Redesigning a minibinder against a bacterial DUF393 protein

The target was a bacterial protein containing a DUF393 domain. Its binding site was mostly helical, a mix of aromatic and aliphatic side chains with several arginines and a few acidic residues.

Target sequence: MKPIQIFFYGNYLDYRLEITFYQRLKQKTPIKWIDISLRPDLLKIINKSTQEAQKTLFALDQNETLYEGLDAFCLIWETIQWLSWIPKLVRLPLVYQSCWIVYTISANMRFRLYRLRKKNHQND

The starting minibinder was 78 residues long: MSFSKPSFLFFFLKLQFLFIISVYSDGGEETEKKIEKVVEKILDKSPDPEEAFEKLFEFMASVLENGSEDVIYEFLKN

A model of the two together, with the target as the first chain:
């Protein structure tokens, strides 16, 4: 069965913890986890820059349809048996808009905090 | 139905707060390493997904309220 592909920036602690949790759960189809901090060359598959991949999560389904952000997480949750109920709630009209706003704010915060962390280490 | 489960939104927010804590911690990456160790310990002890989720949520809430080092120590000690 062809796996779904998840492109994530592994330097973010929250992504690492979330993926560790998901890997312990039953999956309906295989998931290929691609850490773009280790393999930035693989971003060619989705035609995205490193900066775009640092800002949000990307996912390819089995039909090579590209999802980003909240939609990429919904693909993950649909694939995980214990979590497959979540996208049904998220897809409700007002719920989706609310979740999208919260996710967007959170993604911006994560990106800004990561830049602050790199600035403190001053290696570039 | 699973509607009574903790809000998944709060789960995501708690994970982001752990990253925020690691950025503001003096140890930074050492704090992240310890947090990851606690998460792995919780997952190893709790094969049931609902139990694991509840313990992770409790851990993240405790870190937010009480600071990371004391909470991490208590979780690793047990």
């Amino acid at each position: 069965m062809k796996p779904i592909q998840i492109f994530f920036y592994g330097n973010y602690l929250d992504y690492r913890l979330e993926i560790t949790f998901y890997q312990r759960l039953k999956q309906k189809t295989p998931i290929k986890w691609i850490d773009i901090s280790l393999r930035p060359d693989l971003l060619k598959i989705i035609n995205k820059s490193t900066q775009e991949a640092q800002k949000t999560l990307f996912a390819l389904d089995q039909n090579e349809t590209l999802y980003e952000g909240l939609d990429a997480f919904c693909l993950i949750w649909e694939t995980i048996q214990w979590l497959s109920w979540i996208p049904k709630l998220v897809r409700l009209p007002l719920v989706y808009q609310s979740c999208w706003i919260v996710y967007t704010i959170s993604a911006n915060m994560r990106f800004r905090l990561y830049r602050l962390r790199k600035k403190n280490h001053q290696n570039d | 139905m699973s509607f009574s489960k903790p809000s998944f939104l709060f789960f995501f927010l708690k994970l982001q707060f752990l990253f925020i804590i690691s950025v503001y911690s003096d140890g930074g990456e050492e704090t992240e390493k310890k947090i990851e160790k606690v998460v792995e310990k919780i997952l190893d002890k709790s094969p049931d997904p609902e139990e694991a989720f509840e313990k992770l949520f409790e851990f993240m809430a405790s870190v937010l309220e009480n600071g990371s080092e004391d909470v991490i120590y208590e979780f690793l000690k047990n």

All structures and binding outcomes here came from computation rather than measurement. In the starting model, the binder's first helix laid a largely hydrophobic face against the target, its second brought acidic residues up to target arginines, and its third added nonpolar contacts. Each design made one change to the parent sequence, meaning the best binder up to that point.

Design 1. The E40V variant was predicted to be about as good a binder as the parent sequence. In the binder's second helix, E40 only grazed target R24, and valine made similarly marginal contact with target T20 and R24. Elsewhere, binder Q16 lost its packing against target S106. The charge at this peripheral position seemed to contribute little, and the parent sequence kept its glutamate.

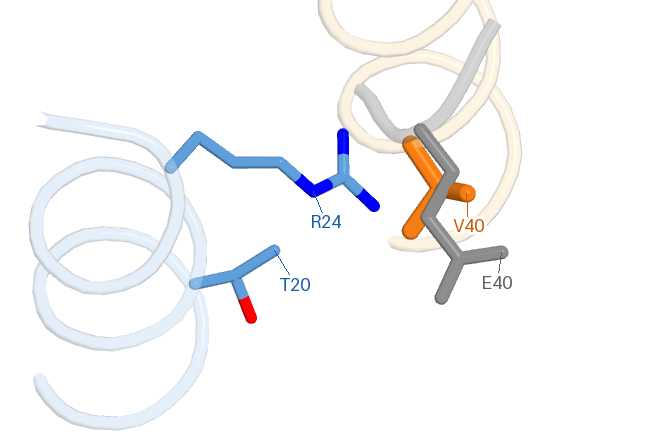
E40V beside target T20 and R24, with the old side chain in gray, the new one in orange and target residues in blue. Each close-up shows one of several predicted models, with close polar atoms joined by dashes; the discussion ignores those that don't recur across predictions.

Design 2. The binder with E36P fell far short of the parent sequence in predicted binding. E36, in the second helix, had rested against target L13 and L17 and formed a salt bridge with target R16. With proline there, the binder could not be placed reliably. Proline removes the charge and also lacks the backbone amide hydrogen that a helix needs, so both effects may have mattered.

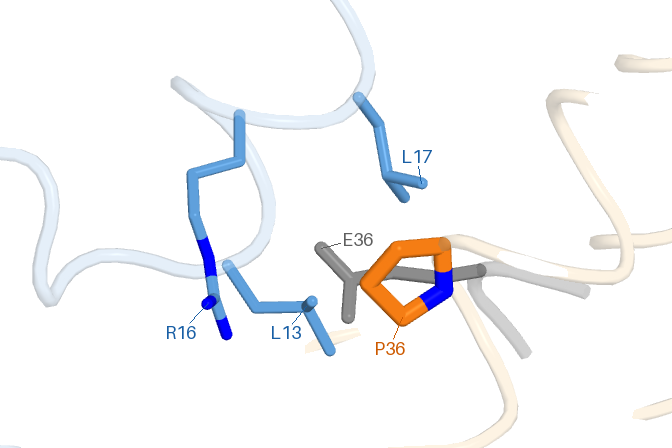
E36P with target L13, R16 and L17.

Design 3. With F19Y, the binder was predicted to hold the target more tightly. F19, in the first helix, had sat against target L13, R110 and L113. Tyrosine kept those partners and also reached target Y12, although binder I35 lost contact with target L13. An aromatic ring with a polar tip plausibly suited this spot, where leucines lay beside an arginine and a tyrosine. F19Y became part of the parent sequence.

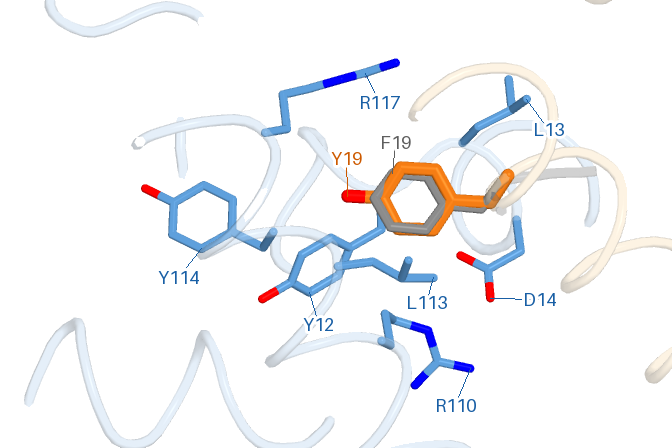
F19Y among target Y12, L13, R110, L113 and their neighbours.

Design 4. When L18F was introduced, the modelled complex was weaker. L18, in the first helix, had only brushed target L13 and L17, whereas phenylalanine lay against a different patch, target M109, R110 and L113. Binder Y19 had been using part of that patch, so the new ring may have disturbed a better arrangement. More contact at one position did not make a better interface.

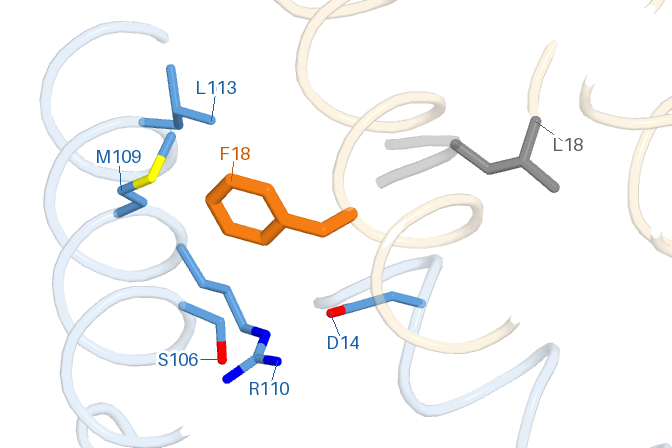
L18F near target M109, R110 and L113, with the old binder laid onto the new pose.

Design 5. The effect of F12W was to reduce predicted binding. In the parent sequence, this first-helix phenylalanine leaned on target E18. Tryptophan hydrogen-bonded to E18 and reached target L70, F73, W77 and Y103, while binder L9 and L13 gained contacts too. However, binder I35, E36 and F53 lost their packing against target L17, L13 and F21, respectively. The larger ring may have favored the first helix at the expense of the other two.

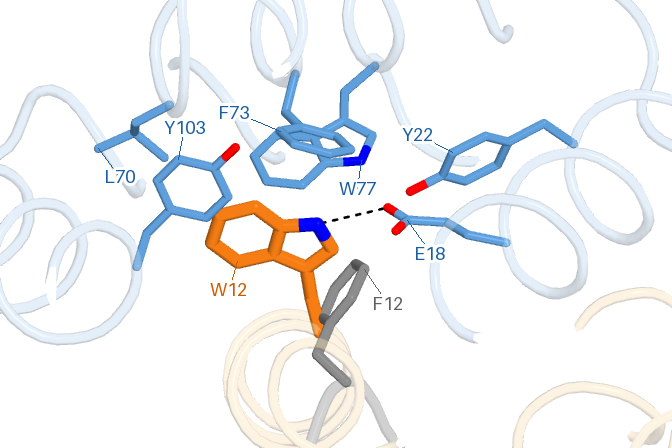
F12W with target E18, Y22, L70, F73, W77 and Y103.

Design 6. The Y19V variant was computed to be a worse binder than the parent sequence. Where tyrosine had spanned target Y12, L13, R110 and L113, valine scarcely reached target D14. The binder shifted, and its I35 regained target L13 while its E36 and F53 lost packing. Together with F19Y, this suggested that position 19 benefited from the reach and broad surface of a ring.

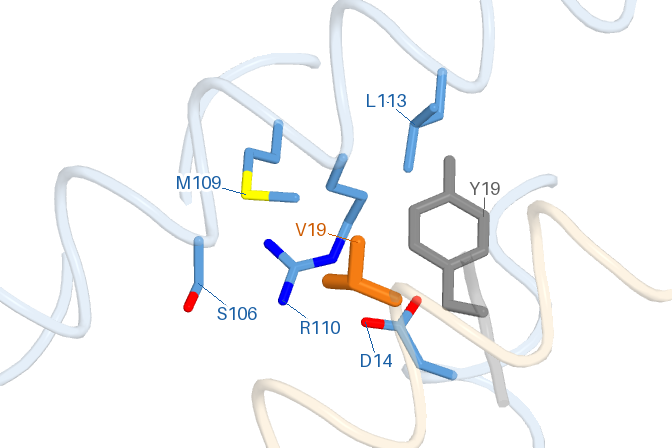
Y19V with target D14, S106, M109, R110 and L113, the old binder superimposed on the new pose.

Design 7. The binder with E36A was predicted to underperform the parent sequence. Glutamate had contacted target L13 and formed a salt bridge with target R16, but alanine managed only a glancing contact with target L17. Binder I35 also lost its packing against L17. Because alanine is comfortable in helices, the result pointed to the value of the glutamate side chain itself.

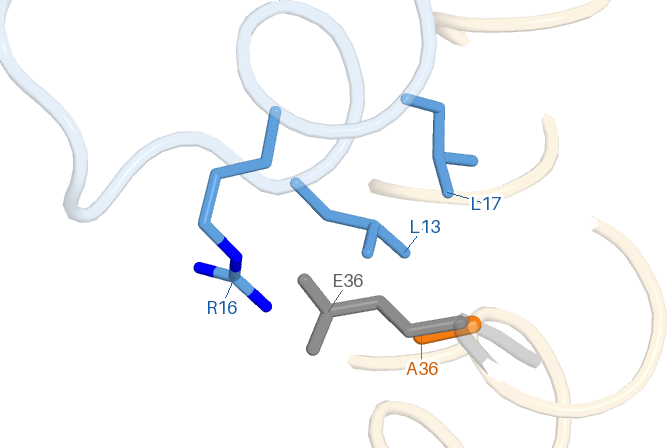
E36A beside target L13, R16 and L17.

Design 8. With S22R, the binder was expected to hold the target more loosely. S22, in the first helix, had made hydrogen bonds with target R117, including one through the backbone. Arginine found no stable partner on the target, and the binder shifted. A small hydroxyl group can accept a hydrogen bond from arginine, whereas a long, positive side chain probably fitted poorly beside one.

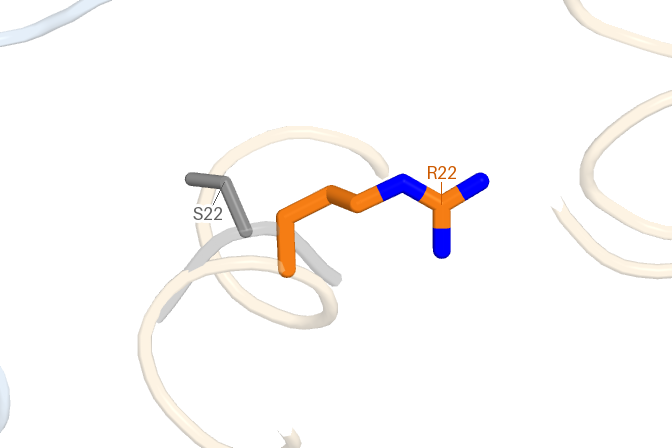
S22R with the old binder laid onto the new pose and no target residue near enough to draw.

Design 9. When E36K was introduced, the predicted complex was far weaker. The change put a positive charge where glutamate had paired with target R16, and no dependable binding pose emerged. Repulsion from that arginine would explain why reversing the charge cost more than removing it with alanine.

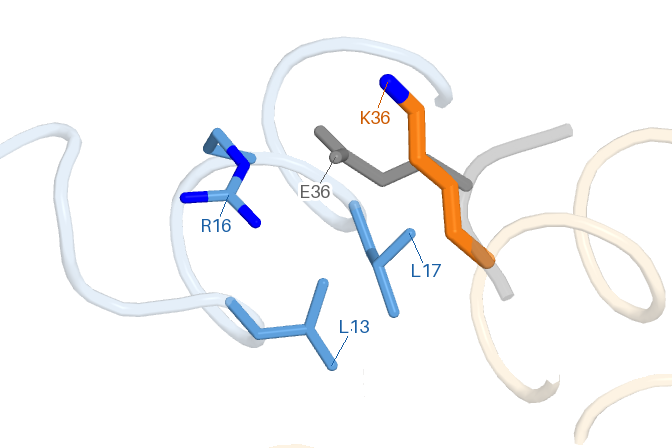
E36K with target L13, R16 and L17.

Design 10. What E36Y did to modelled binding was reduce it. Tyrosine lay against target T20 and hydrogen-bonded to it, in place of glutamate's contacts with target L13 and R16. A neutral hydrogen bond apparently could not make up for the salt bridge, and E36 stayed.

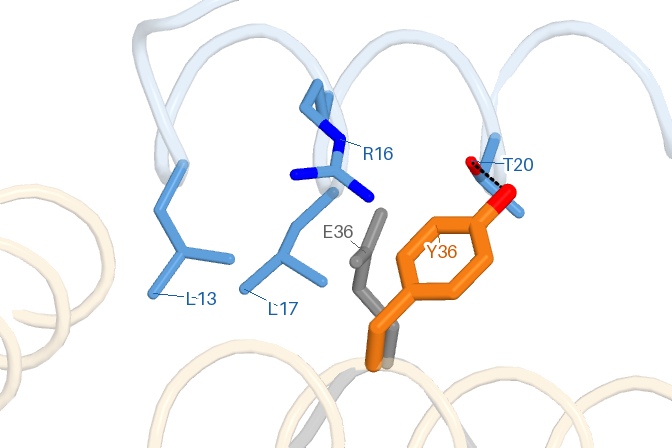
E36Y among target L13, R16, L17 and T20.

Design 11. The E32R variant was predicted to be a far worse binder than the parent sequence. E32, one helical turn from binder E36, had touched target L13 and formed salt bridges with target R16 and R117. The variant had no trustworthy placement on the target. Arginine probably turned attraction into repulsion just where these two stretches of the target came together.

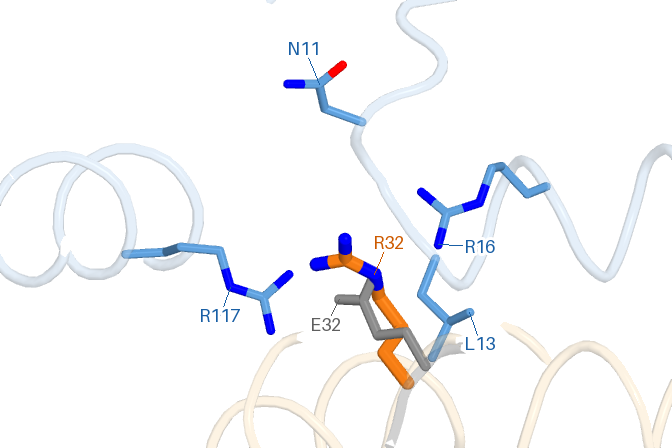
E32R with target N11, L13, R16 and R117, the variant laid onto the earlier design's pose.

Design 12. The binder with I20A was predicted to outbind the parent sequence. Isoleucine, in the first helix, had rested on target L113, and alanine kept that contact. The gains appeared in the second helix, where binder E29 now lay against target R117, formed a salt bridge with it and hydrogen-bonded to target H121. Trimming the bulky side chain may have let the binder settle closer to this end of the site. I20A joined F19Y in the parent sequence.

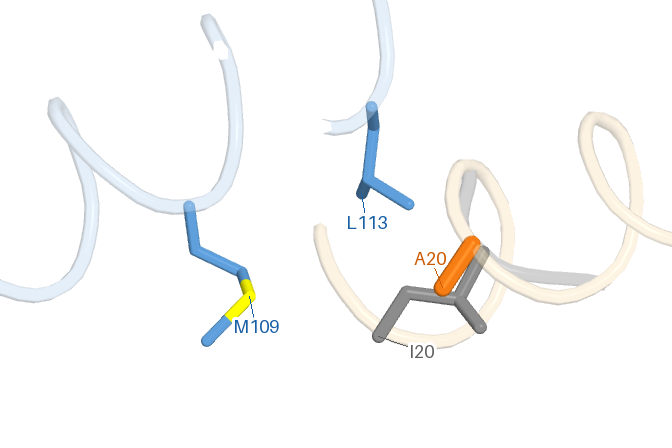
I20A beside target M109 and L113.

Design 13. With E40D, the binder was computed to hold the target far more loosely. Glutamate had only skimmed target T20 and R24. The shorter aspartate formed a salt bridge with R24, but the binder as a whole adopted a different pose. Since valine had been tolerated here in an earlier parent sequence, the loss of glutamate alone was an unlikely cause. The rearrangement may have cost more than the new bridge offered.

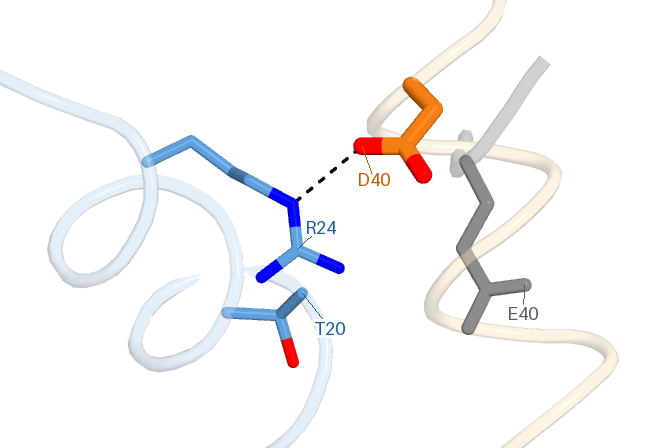
E40D with target T20 and R24.

Design 14. When Q16K was introduced, the modelled complex was much weaker. Q16, in the first helix, had nestled against target S106 and hydrogen-bonded to both its backbone and its side chain. Lysine instead paired with target D14, which brought it close to the like charge of target R110. Binder F11 also lost target F21, and binder E29 lost target R117. Glutamine's neutral amide, able to donate and accept hydrogen bonds, seemed better suited to this patch of mixed charges.

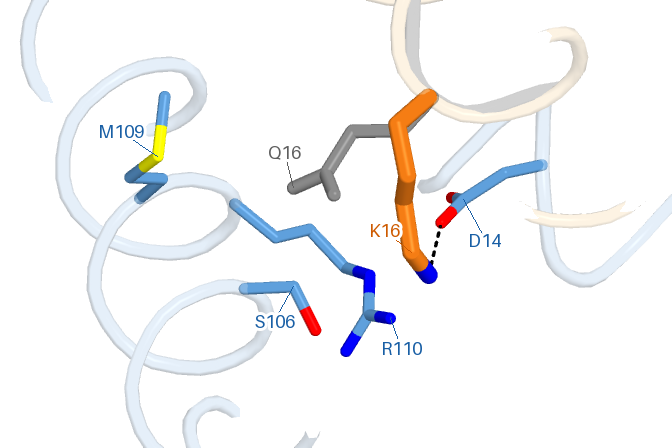
Q16K among target D14, S106, M109 and R110.

Design 15. The effect of L43Y was to lower predicted binding. L43, in the second helix, had fitted against target T20, F21 and R24. Tyrosine kept these and added a hydrogen bond to the backbone of target L17. Binder F8, Y19 and V23 picked up contacts too, but Y19 lost target R110 and binder E29 lost its salt bridge with target R117. Accommodating the ring may have strained more valuable interactions across the site.

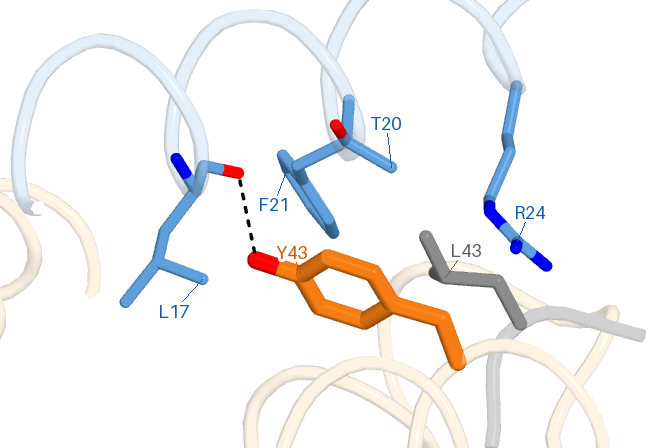
L43Y with target L17, T20, F21 and R24.

Design 16. The E32W variant was predicted to be a much poorer binder than the parent sequence. Tryptophan could not reproduce glutamate's salt bridges with target R16 and R117, and the binder's position became uncertain. With both a neutral and a positive replacement faring badly, the missing negative charge was a likely common cause, though both were also bulkier.

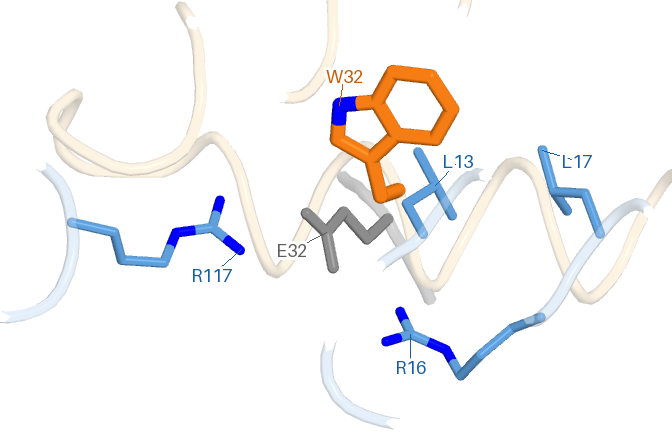
E32W with target L13, R16, L17 and R117, the variant superimposed on the earlier design's pose.

Design 17. The binder with V23L trailed the parent sequence by a wide margin in predicted binding. V23, in the first helix, had tucked against target L113, L116 and R117, of which leucine kept only R117. Neighbouring binder S22 lost its hydrogen bonds to that arginine, and binder F11 lost target F21. New contacts from binder Q16, Y24 and I35 did not compensate. The spot was probably too snug for the longer side chain.

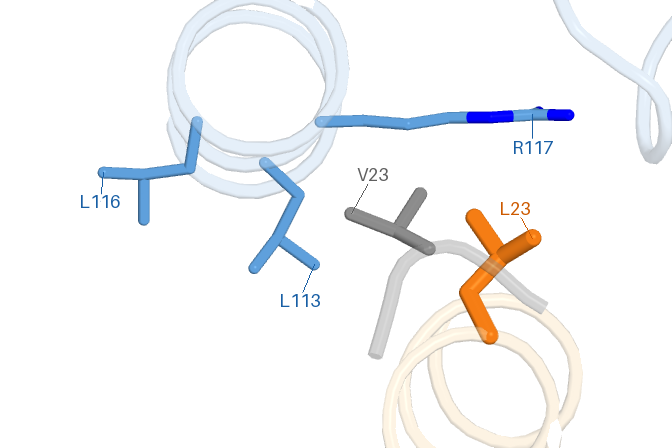
V23L beside target L113, L116 and R117.

The best binder overall was design 12, which carried F19Y and I20A. It was predicted to bind far better than the starting sequence, and its interface was modelled with confidence.

Final sequence: MSFSKPSFLFFFLKLQFLYAISVYSDGGEETEKKIEKVVEKILDKSPDPEEAFEKLFEFMASVLENGSEDVIYEFLKN

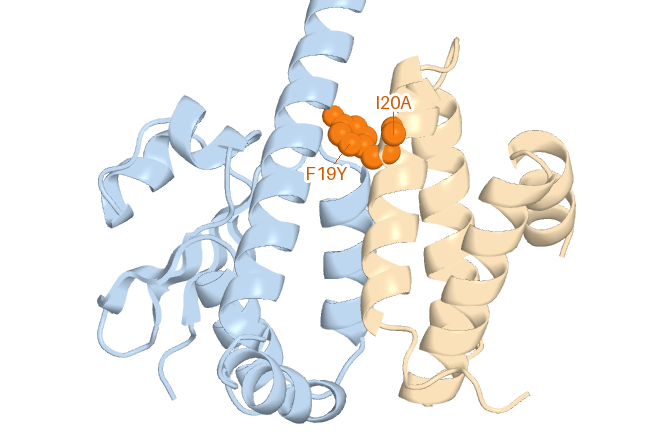
The final complex, with the target in pale blue, the binder in pale orange and the side chains changed by F19Y and I20A as orange spheres.

The predictions favored a binder with a broad hydrophobic face. In the first helix, F8 met target W77, L83 and I86, while binder F11, F12 and L15 covered the region around target L17, E18 and F21. Binder I35, V39, L43, P49, F53 and L56 extended that face across target L17, F21 and W82. Most of these positions were never varied, so their roles rested on the models alone. Among the residues tried, the binder did best with tyrosine at 19, compact side chains at 20 and 23, and neutral hydrogen-bonding groups at Q16 and S22, facing target S106 and R117.

They also favored acidic side chains along the second helix, with E32 between target R16 and R117 and E36 beside R16. Binder E29 and D44 added salt bridges to target R117 and R24. The changes to avoid, on these predictions, were positive charge at binder positions 16, 22, 32 and 36, loss of the glutamate at 32 or 36, aspartate at 40, and extra bulk at 12, 18, 23 and 43, where new contacts often came at the expense of existing ones.